Student: The target is shikimate 5-dehydrogenase I alpha from Alphaproteobacteria: MMITGTTRLLPLVGHPVAQVKSPPAFNAHFSRSGVDAVIFPVDVEPDAAEQFFSNLAGWKNCIGCSVTMPHKQRAFARVDIRTERAEMAGAVNIIRRNADGTLVGDMTDGLAMVAALIAAGFTPAGARALVVGGGGGAGSAIALALCEAGVEAMTILETDRDRSAAITARLGTRFPGIDFSTEKPPTQPVDLVLNATPLGMKPNDSLPVDVQFLSSGTYVADVVTEPVETVLLARARAQGMPTVSGLDMVHWQLPFQMAHLHLPGWPQDGQAA

The starting minibinder is: MKSEREFKAMMYIMKQAMKYVKKYGGSGVSKEIFKEFMKIVEEFFEDSPELVKRFKKEMKKYLKE

Computed backbone of the complex, before any changes:
Amino acid sequence: MMITGTTRLLPLVGHPVAQVKSPPAFNAHFSRSGVDAVIFPVDVEPDAAEQFFSNLAGWKNCIGCSVTMPHKQRAFARVDIRTERAEMAGAVNIIRRNADGTLVGDMTDGLAMVAALIAAGFTPAGARALVVGGGGGAGSAIALALCEAGVEAMTILETDRDRSAAITARLGTRFPGIDFSTEKPPTQPVDLVLNATPLGMKPNDSLPVDVQFLSSGTYVADVVTEPVETVLLARARAQGMPTVSGLDMVHWQLPFQMAHLHLPGWPQDGQAA
Amino acid sequence: MKSEREFKAMMYIMKQAMKYVKKYGGSGVSKEIFKEFMKIVEEFFEDSPELVKRFKKEMKKYLKE
């Protein structure tokens, strides 16, 4: 790949960024598709993040910005327009820069996780799901996507009871046919257990849920991307349960983020649709 | 070799992406985005051309509705 003055830019911003997994796949896609664009990691300290997002509108050859930890909430606050998914999550992981400099934010984690689950053989329609950390940004995005995919029951476990009550109320209003619970572990078998907390990033983290009492057919999913195999996933796999990792979720981000970027939307400055 | 599960996942992806574009994009944008997504599908199923043909057929049927 050759970068020139006509190459379109897609920064991936976070702190740190050495661990990010998406740039090789996105750049391979740009190259194979004949799109003259490049995604590149940018390590931006929290104190500098506001200025970074403020300046994006003026980056005339920038098509957008991919956003990871810890800047998703600041991106949410700074973009001009937010999709319904972003509003639900209170977070943005992908920004489109329109030709006029308008920044539009979306949150694709939920769609990507449901795609990863389907690729692993999970059928969301009619399923019963347990989402640990469902009041957080990734958790709420995934909960929304699962509801849209037709789950029949969802338990949202969250240590912050105000957050769990808030997300359950919003989802319950939008999906009145789904059986929601917030305060107890489910008494019925579940088809999916999903960890949407940071538990599992560090070696001594407690387990977000104990898999030894789950049935062998239950899917176990984790949003943690590093390590790729968390203790939760390792225990689930040892018991023969199908697993889905945060890396699987990242793998399935590309098409949703390309849709948000309206590629080749950048060359359409001053051209009506 | 790609599987039926991966086919279903890619169908899910395309349907959600096209719903997004229909809601937030213009009509001309929908055609261009579909072409872009078909490049992703062709890349993903490069070893399975019959799945690409089936995908295109099913997706065109879906979009007419």
């Amino acid at each position: 790949m050759m970068i020139t003055g006509t190459t379109r830019l897609l920064p991936l911003v976070g702190h740190p960024v050495a661990q990010v997994k998406s740039p090789p796949a996105f750049n391979a896609h740009f190259s194979r598709s004949g799109v003259d664009a490049v995604i590149f990691p940018v390590d931006v300290e929290p104190d500098a993040a506001e200025q970074f997002f403020s300046n994006l509108a003026g980056w005339k050859n920038c098509i957008g910005c991919s956003v990871t930890m810890p800047h998703k909430q600041r991106a949410f606050a700074r973009v001009d327009i937010r999709t319904e998914r972003a509003e639900m999550a209170g977070a943005v992981n992908i920004i489109r820069r329109n030709a006029d400099g308008t920044l539009v934010g979306d949150m694709t984690d939920g769609l990507a996780m449901v795609a990863a689950l389907i690729a692993a053989g999970f059928t969301p329609a009619g399923a019963r799901a347990l989402v640990v950390g469902g009041g957080g940004g990734a958790g709420s995005a995934i909960a929304l996507a699962l509801c849209e995919a037709g789950v029949e029951a969802m338990t949202i476990l969250e240590t912050d009871r105000d957050r769990s009550a808030a997300i359950t109320a919003r989802l319950g209003t939008r999906f009145p046919g789904i059986d929601f619970s917030t305060e107890k572990p489910p008494t019925q078998p579940v088809d999916l257990v999903l960890n949407a907390t940071p538990l599992g990033m560090k070696p001594n983290d407690s387990l977000p849920v104990d898999v030894q009492f789950l049935s062998s057919g239950t899917y176990v999913a984790d949003v943690v991307t590093e390590p790729v195999e968390t203790v939760l996933l390792a225990r689930a796999r040892a018991q023969g349960m199908p697993t889905v990792s945060g890396l699987d979720m990242v793998h399935w981000q590309l098409p949703f983020q390309m849709a948000h970027l309206h590629l080749p939307g950048w060359p359409q400055d001053g051209q009506a649709a | 070799m790609k599987s039926e599960r991966e086919f279903k996942a890619m169908m899910y992806i395309m349907k959600q992406a096209m719903k997004y574009v229909k809601k937030y994009g213009g009509s001309g944008v929908s055609k261009e985005i579909f072409k872009e997504f078909m490049k992703i599908v062709e890349e993903f199923f490069e070893d399975s051309p019959e799945l690409v043909k089936r995908f295109k057929k099913e997706m065109k049927k879906y979009l007419k509705e």

Tutor: The interfaces are computer models, and the binding effects are predicted from them rather than measured.

Student: The first step is R5W+A9M, in helix 1. Binder Arg5 lies against target Ala119, Ala120 and Gly121, hydrogen-bonding to the Ala120 backbone. Binder Ala9 meets target Ile118, Ala119 and Trp252. I only want variants that improve binding. Does this qualify?

Tutor: It doesn't; predicted binding falls sharply, and the binder cannot be placed reliably. The larger hydrophobic side chains may not fit, though neither can be blamed alone.

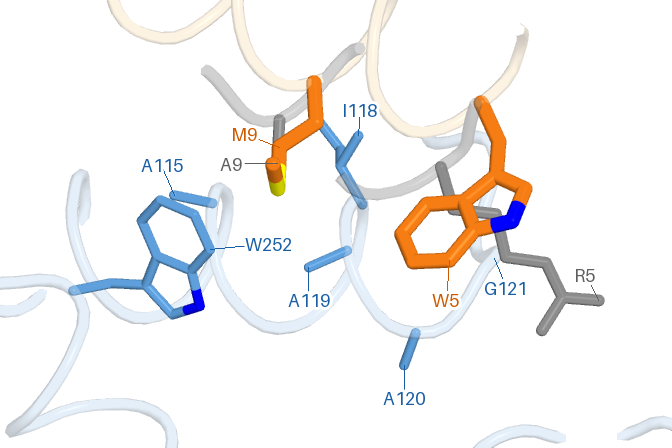
R5W+A9M, with old side chains gray, new ones orange, and target residues including Ala119 and Trp252 blue. Each close-up shows one of several predicted models, with close polar atoms joined by dashes; the text goes by what most predictions agree on, which may be fewer bonds.

Student: Binder Gln16 rests on target Leu111 and Phe256. Gain, loss or no change from Q16E?

Tutor: A predicted gain, making this the running best. Glu16 keeps both contacts but sits near the like-charged target Glu148, so local chemistry doesn't explain it. New packing of binder Tyr20 on target Thr83 and binder Val21 on target Leu263 may contribute.

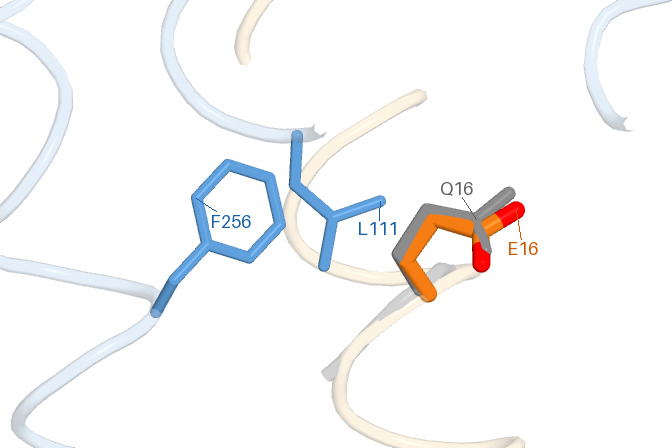
Q16E beside target Leu111 and Phe256.

Student: Binder Ile13 touches target Ala115, Pro255 and Phe256. Does I13F strengthen or weaken the complex?

Tutor: Neither, as modelled, so Ile13 stays. The ring trades target Ala115 for Ala259, and the binder shifts, losing packing on target His29, Arg32 and Leu263. The extra bulk seems to displace the binder without improving its fit.

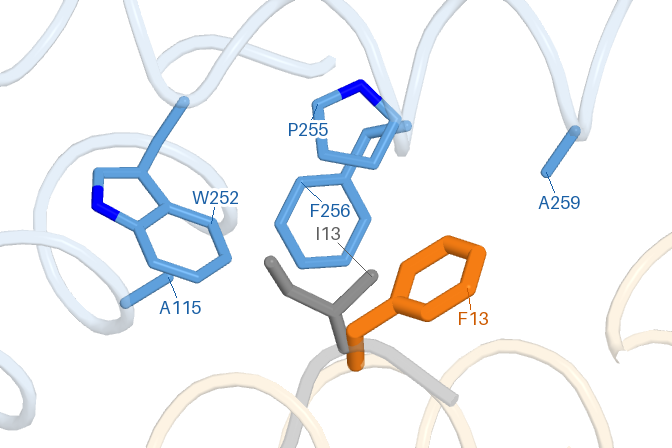
I13F near target Pro255, Phe256 and Ala259.

Student: In helix 2, binder Lys39 only grazes target Ser33. Does K39L qualify as an improvement?

Tutor: It qualifies; predicted binding goes up, and K39L joins Q16E in the running best. Leu39 settles against Ser33, probably because a compact nonpolar side chain packs there more readily than a flexible, charged one.

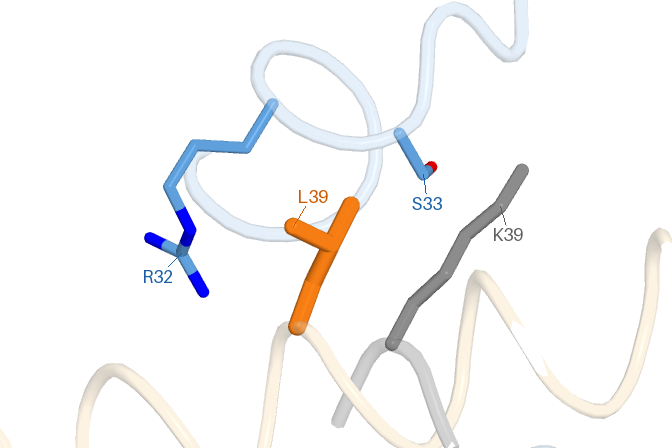
K39L beside target Arg32 and Ser33.

Student: Binder Arg5 still lies along target Ala119 to Gly121, with its backbone hydrogen bond. Gain, loss or no change from R5I?

Tutor: A large predicted loss, so it is dropped. Ile5 touches Ala119 and Gly121 but loses both packing and the bond to Ala120. A branched hydrophobe may be a poor neighbour for the exposed backbone where this target helix ends.

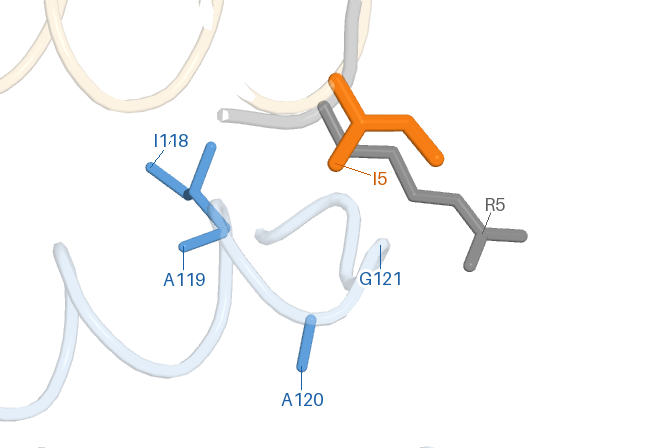
R5I near target Ala119, Ala120 and Gly121.

Student: Binder Arg5 has those same partners, while binder Ile13 now contacts target Leu111, Ala115, Trp252, Pro255 and Phe256. Does R5N+I13A strengthen or weaken the complex?

Tutor: It strengthens the modelled complex, and both mutations enter the running best. Asn5 touches Ala119 and Gly121 without the hydrogen bond, so that bond appears dispensable. Ala13 keeps Trp252, Pro255 and Phe256. Binder Tyr20 gains target Arg85, although some packing elsewhere is lost. Smaller side chains may let helix 1 seat better, but the credit cannot be divided.

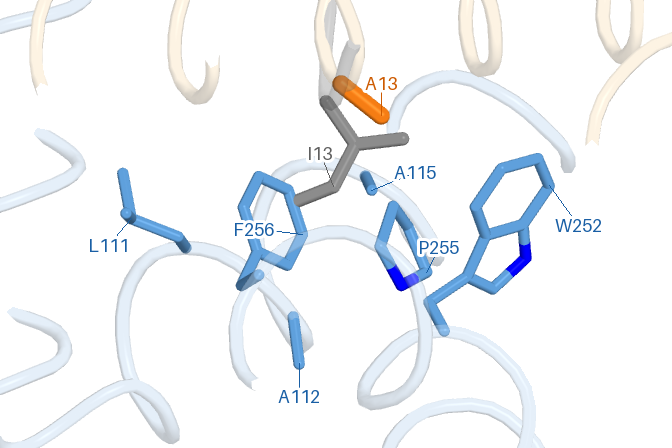
I13A near target Trp252, Pro255 and Phe256.

Student: Binder Phe34 has no lasting target contact, and binder Glu43 forms a salt bridge with target Arg32. Does F34L+E43D make the cut?

Tutor: It doesn't; predicted binding is flat. Leu34 also stays off the target, and Asp43 keeps the bridge, suggesting that either acid can reach Arg32.

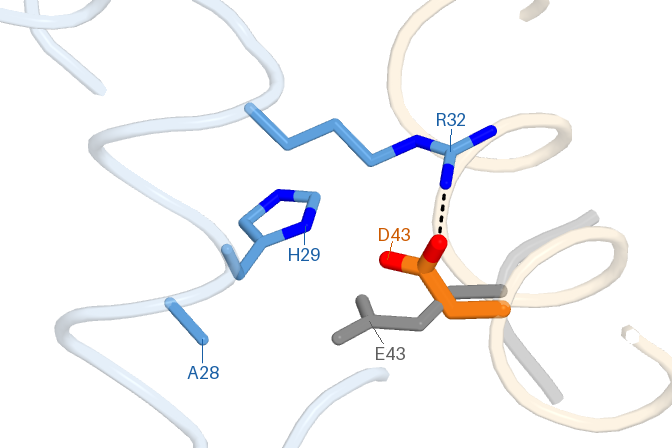
E43D beside target Ala28, His29 and Arg32.

Student: Binder Glu32 has no regular partner on the target. Gain, loss or no change from E32R?

Tutor: No appreciable change is predicted, so Glu32 stays. The new arginine hydrogen-bonds to the backbone of target His262, but binder Tyr20 and Tyr24 lose packing on target His260 and Trp266, respectively, perhaps cancelling the benefit.

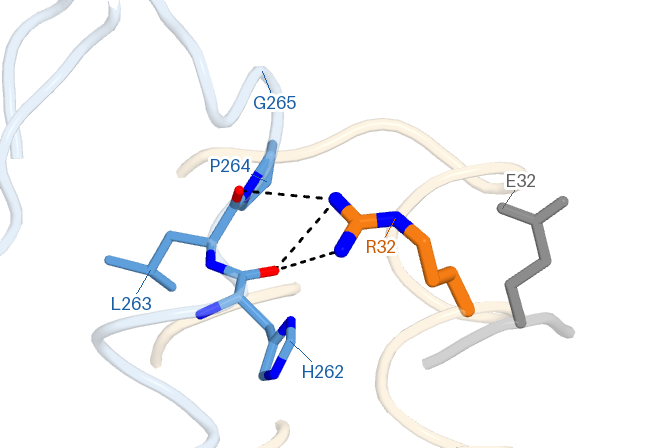
E32R near target His262 and Leu263.

Student: Binder Ile40 nestles among target His29, Leu254, Pro255 and Met258. Does I40T strengthen or weaken the complex?

Tutor: It weakens it in the prediction, so Ile40 remains. Thr40 makes no consistent target contact. It is probably too short and polar for this largely hydrophobic patch.

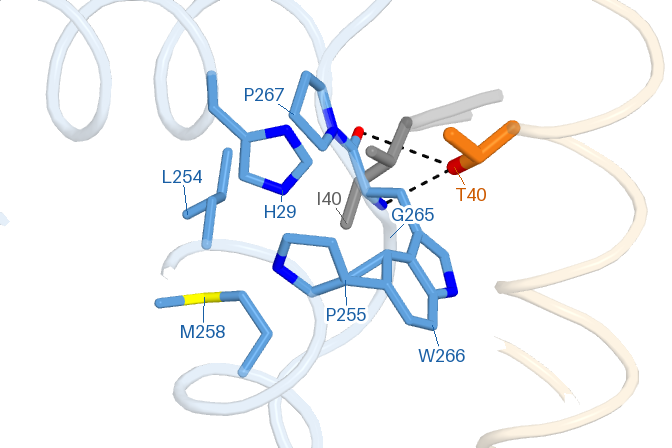
I40T with target His29, Leu254, Pro255 and Met258.

Student: Binder Phe44 leans on target Trp252. Does F44M earn a place?

Tutor: It doesn't; computed binding goes down. Met44 reaches target His251 and Pro255 as well as Trp252, while contacts elsewhere come and go. A flexible chain may be a poor substitute for an aromatic ring against tryptophan, even when it touches more neighbours.

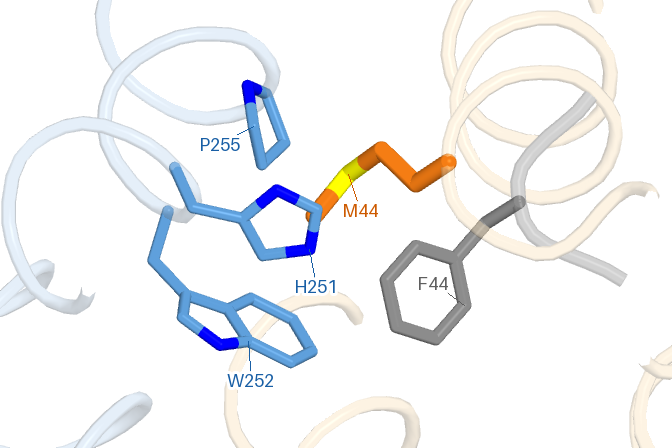
F44M beside target His251, Trp252 and Pro255.

Student: Gly25, in the binder's loop, just brushes target Leu263. Gain, loss or no change from G25A?

Tutor: Essentially no predicted change, and Gly25 stays. Alanine also only skims Leu263, so its methyl group seems to add little useful packing.

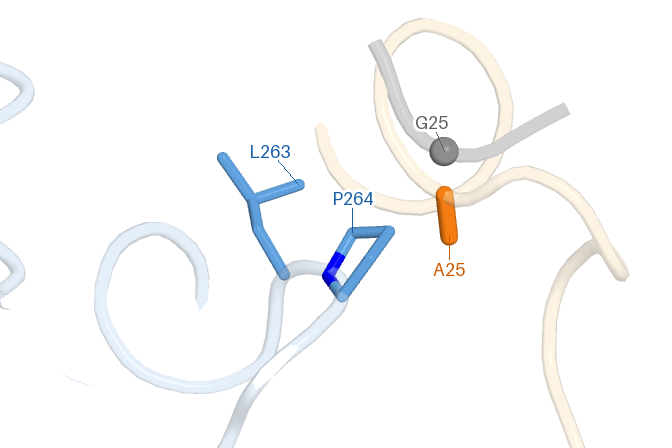
G25A near target Leu263 and Pro264.

Student: Binder Glu16 touches target Leu111 and lies near target Glu148, while binder Phe44 meets target Trp252. Does E16R+F44Y strengthen or weaken the complex?

Tutor: It is predicted to do neither, so the running best stands. Arg16 keeps Leu111 and forms a salt bridge with Glu148, but approaches target Arg85, possibly exchanging one repulsion for another. Tyr44 keeps Trp252. Opposing effects of the two mutations could also be hidden.

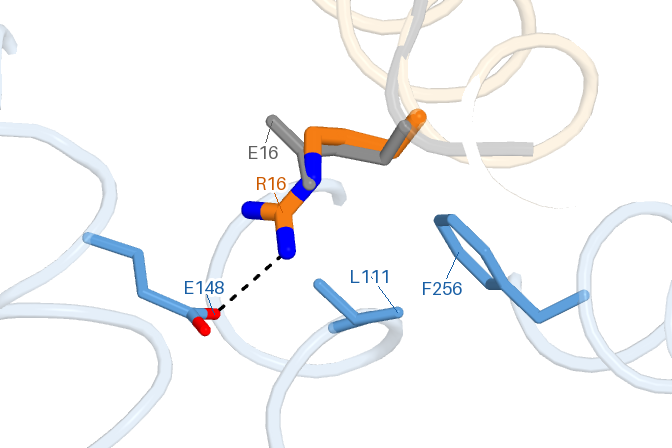
E16R with target Leu111, Glu148 and Phe256.

Student: Binder Glu36 makes only glancing contact with target His29 and His262. Does E36K count as an improvement?

Tutor: It doesn't; expected binding is level, so Glu36 remains. Lys36 does lie against His262, but this contact apparently adds little.

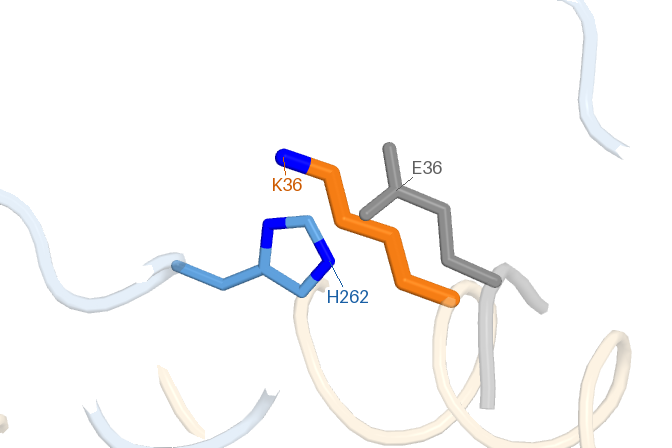
E36K beside target His262.

Student: Binder Asn5 sits on target Ala119 and Gly121. Gain, loss or no change from N5G?

Tutor: No real change in the prediction, so Asn5 stays. Gly5 hardly reaches target Ile118 and Ala119, but binder Glu6 picks up Ala119 and binder Ala9 gains target Ala115. These neighbours may compensate for the missing side chain.

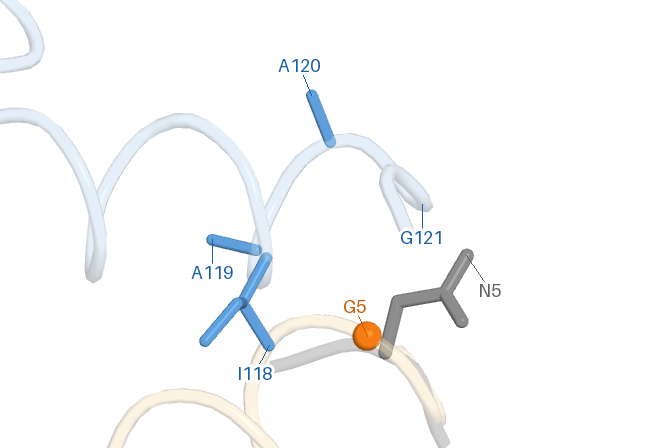
N5G near target Ile118, Ala119 and Gly121.

Student: Binder Lys8 grazes target Ile118, and binder Lys23 forms a salt bridge with target Glu84. Does K8L+K23R strengthen or weaken the complex?

Tutor: Neither, as computed, and the pair is left out. Leu8 still only brushes Ile118, while Arg23 loses the bridge. That bridge may matter little, unless Leu8 offsets its loss.

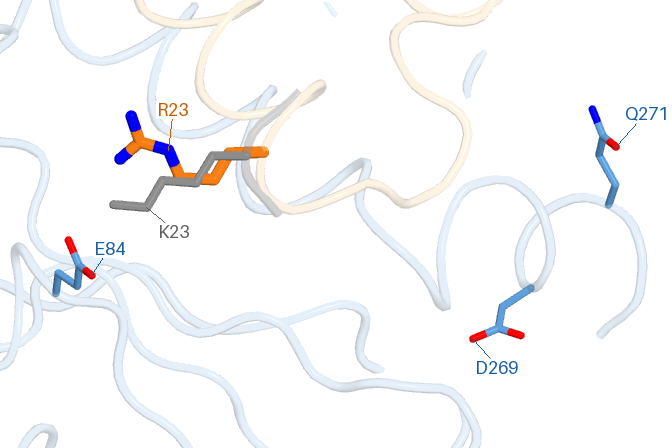
K23R with target Glu84, Asp269 and Gln271.

Student: Which design comes out best overall?

Tutor: The one carrying R5N+I13A+Q16E+K39L, predicted to bind far better than the start, with a confidently modelled interface: MKSENEFKAMMYAMKEAMKYVKKYGGSGVSKEIFKEFMLIVEEFFEDSPELVKRFKKEMKKYLKE

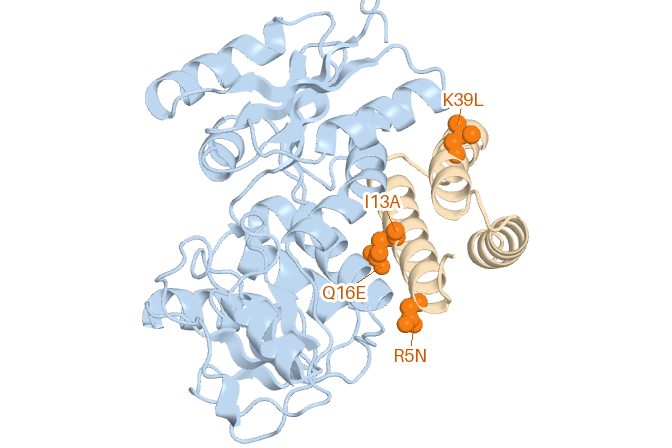
The final complex, with the target pale blue, the binder pale orange and side chains that differ from the start as orange spheres.

Student: What does this target want from a binder?

Tutor: The predictions favor two helices covering a largely hydrophobic surface. Binder Ala9, Tyr12 and Ala13 cover the patch around target Ile118, Trp252 and Phe256, and binder Tyr20 hydrogen-bonds to target His260, though neither tyrosine is varied. On helix 2, they favor hydrophobic Ile40 by target Pro255 and Met258, an aromatic ring at 44 against target Trp252, and leucine at 39 by target Ser33. Either acid at 43 can pair with target Arg32.

On helix 1, they favor Asn5 and Ala13 together, and glutamate over glutamine at 16 for unclear reasons. They argue against a shorter polar residue at binder position 40, methionine at 44, and bulky hydrophobes around 5, where the binder meets the end of a target helix.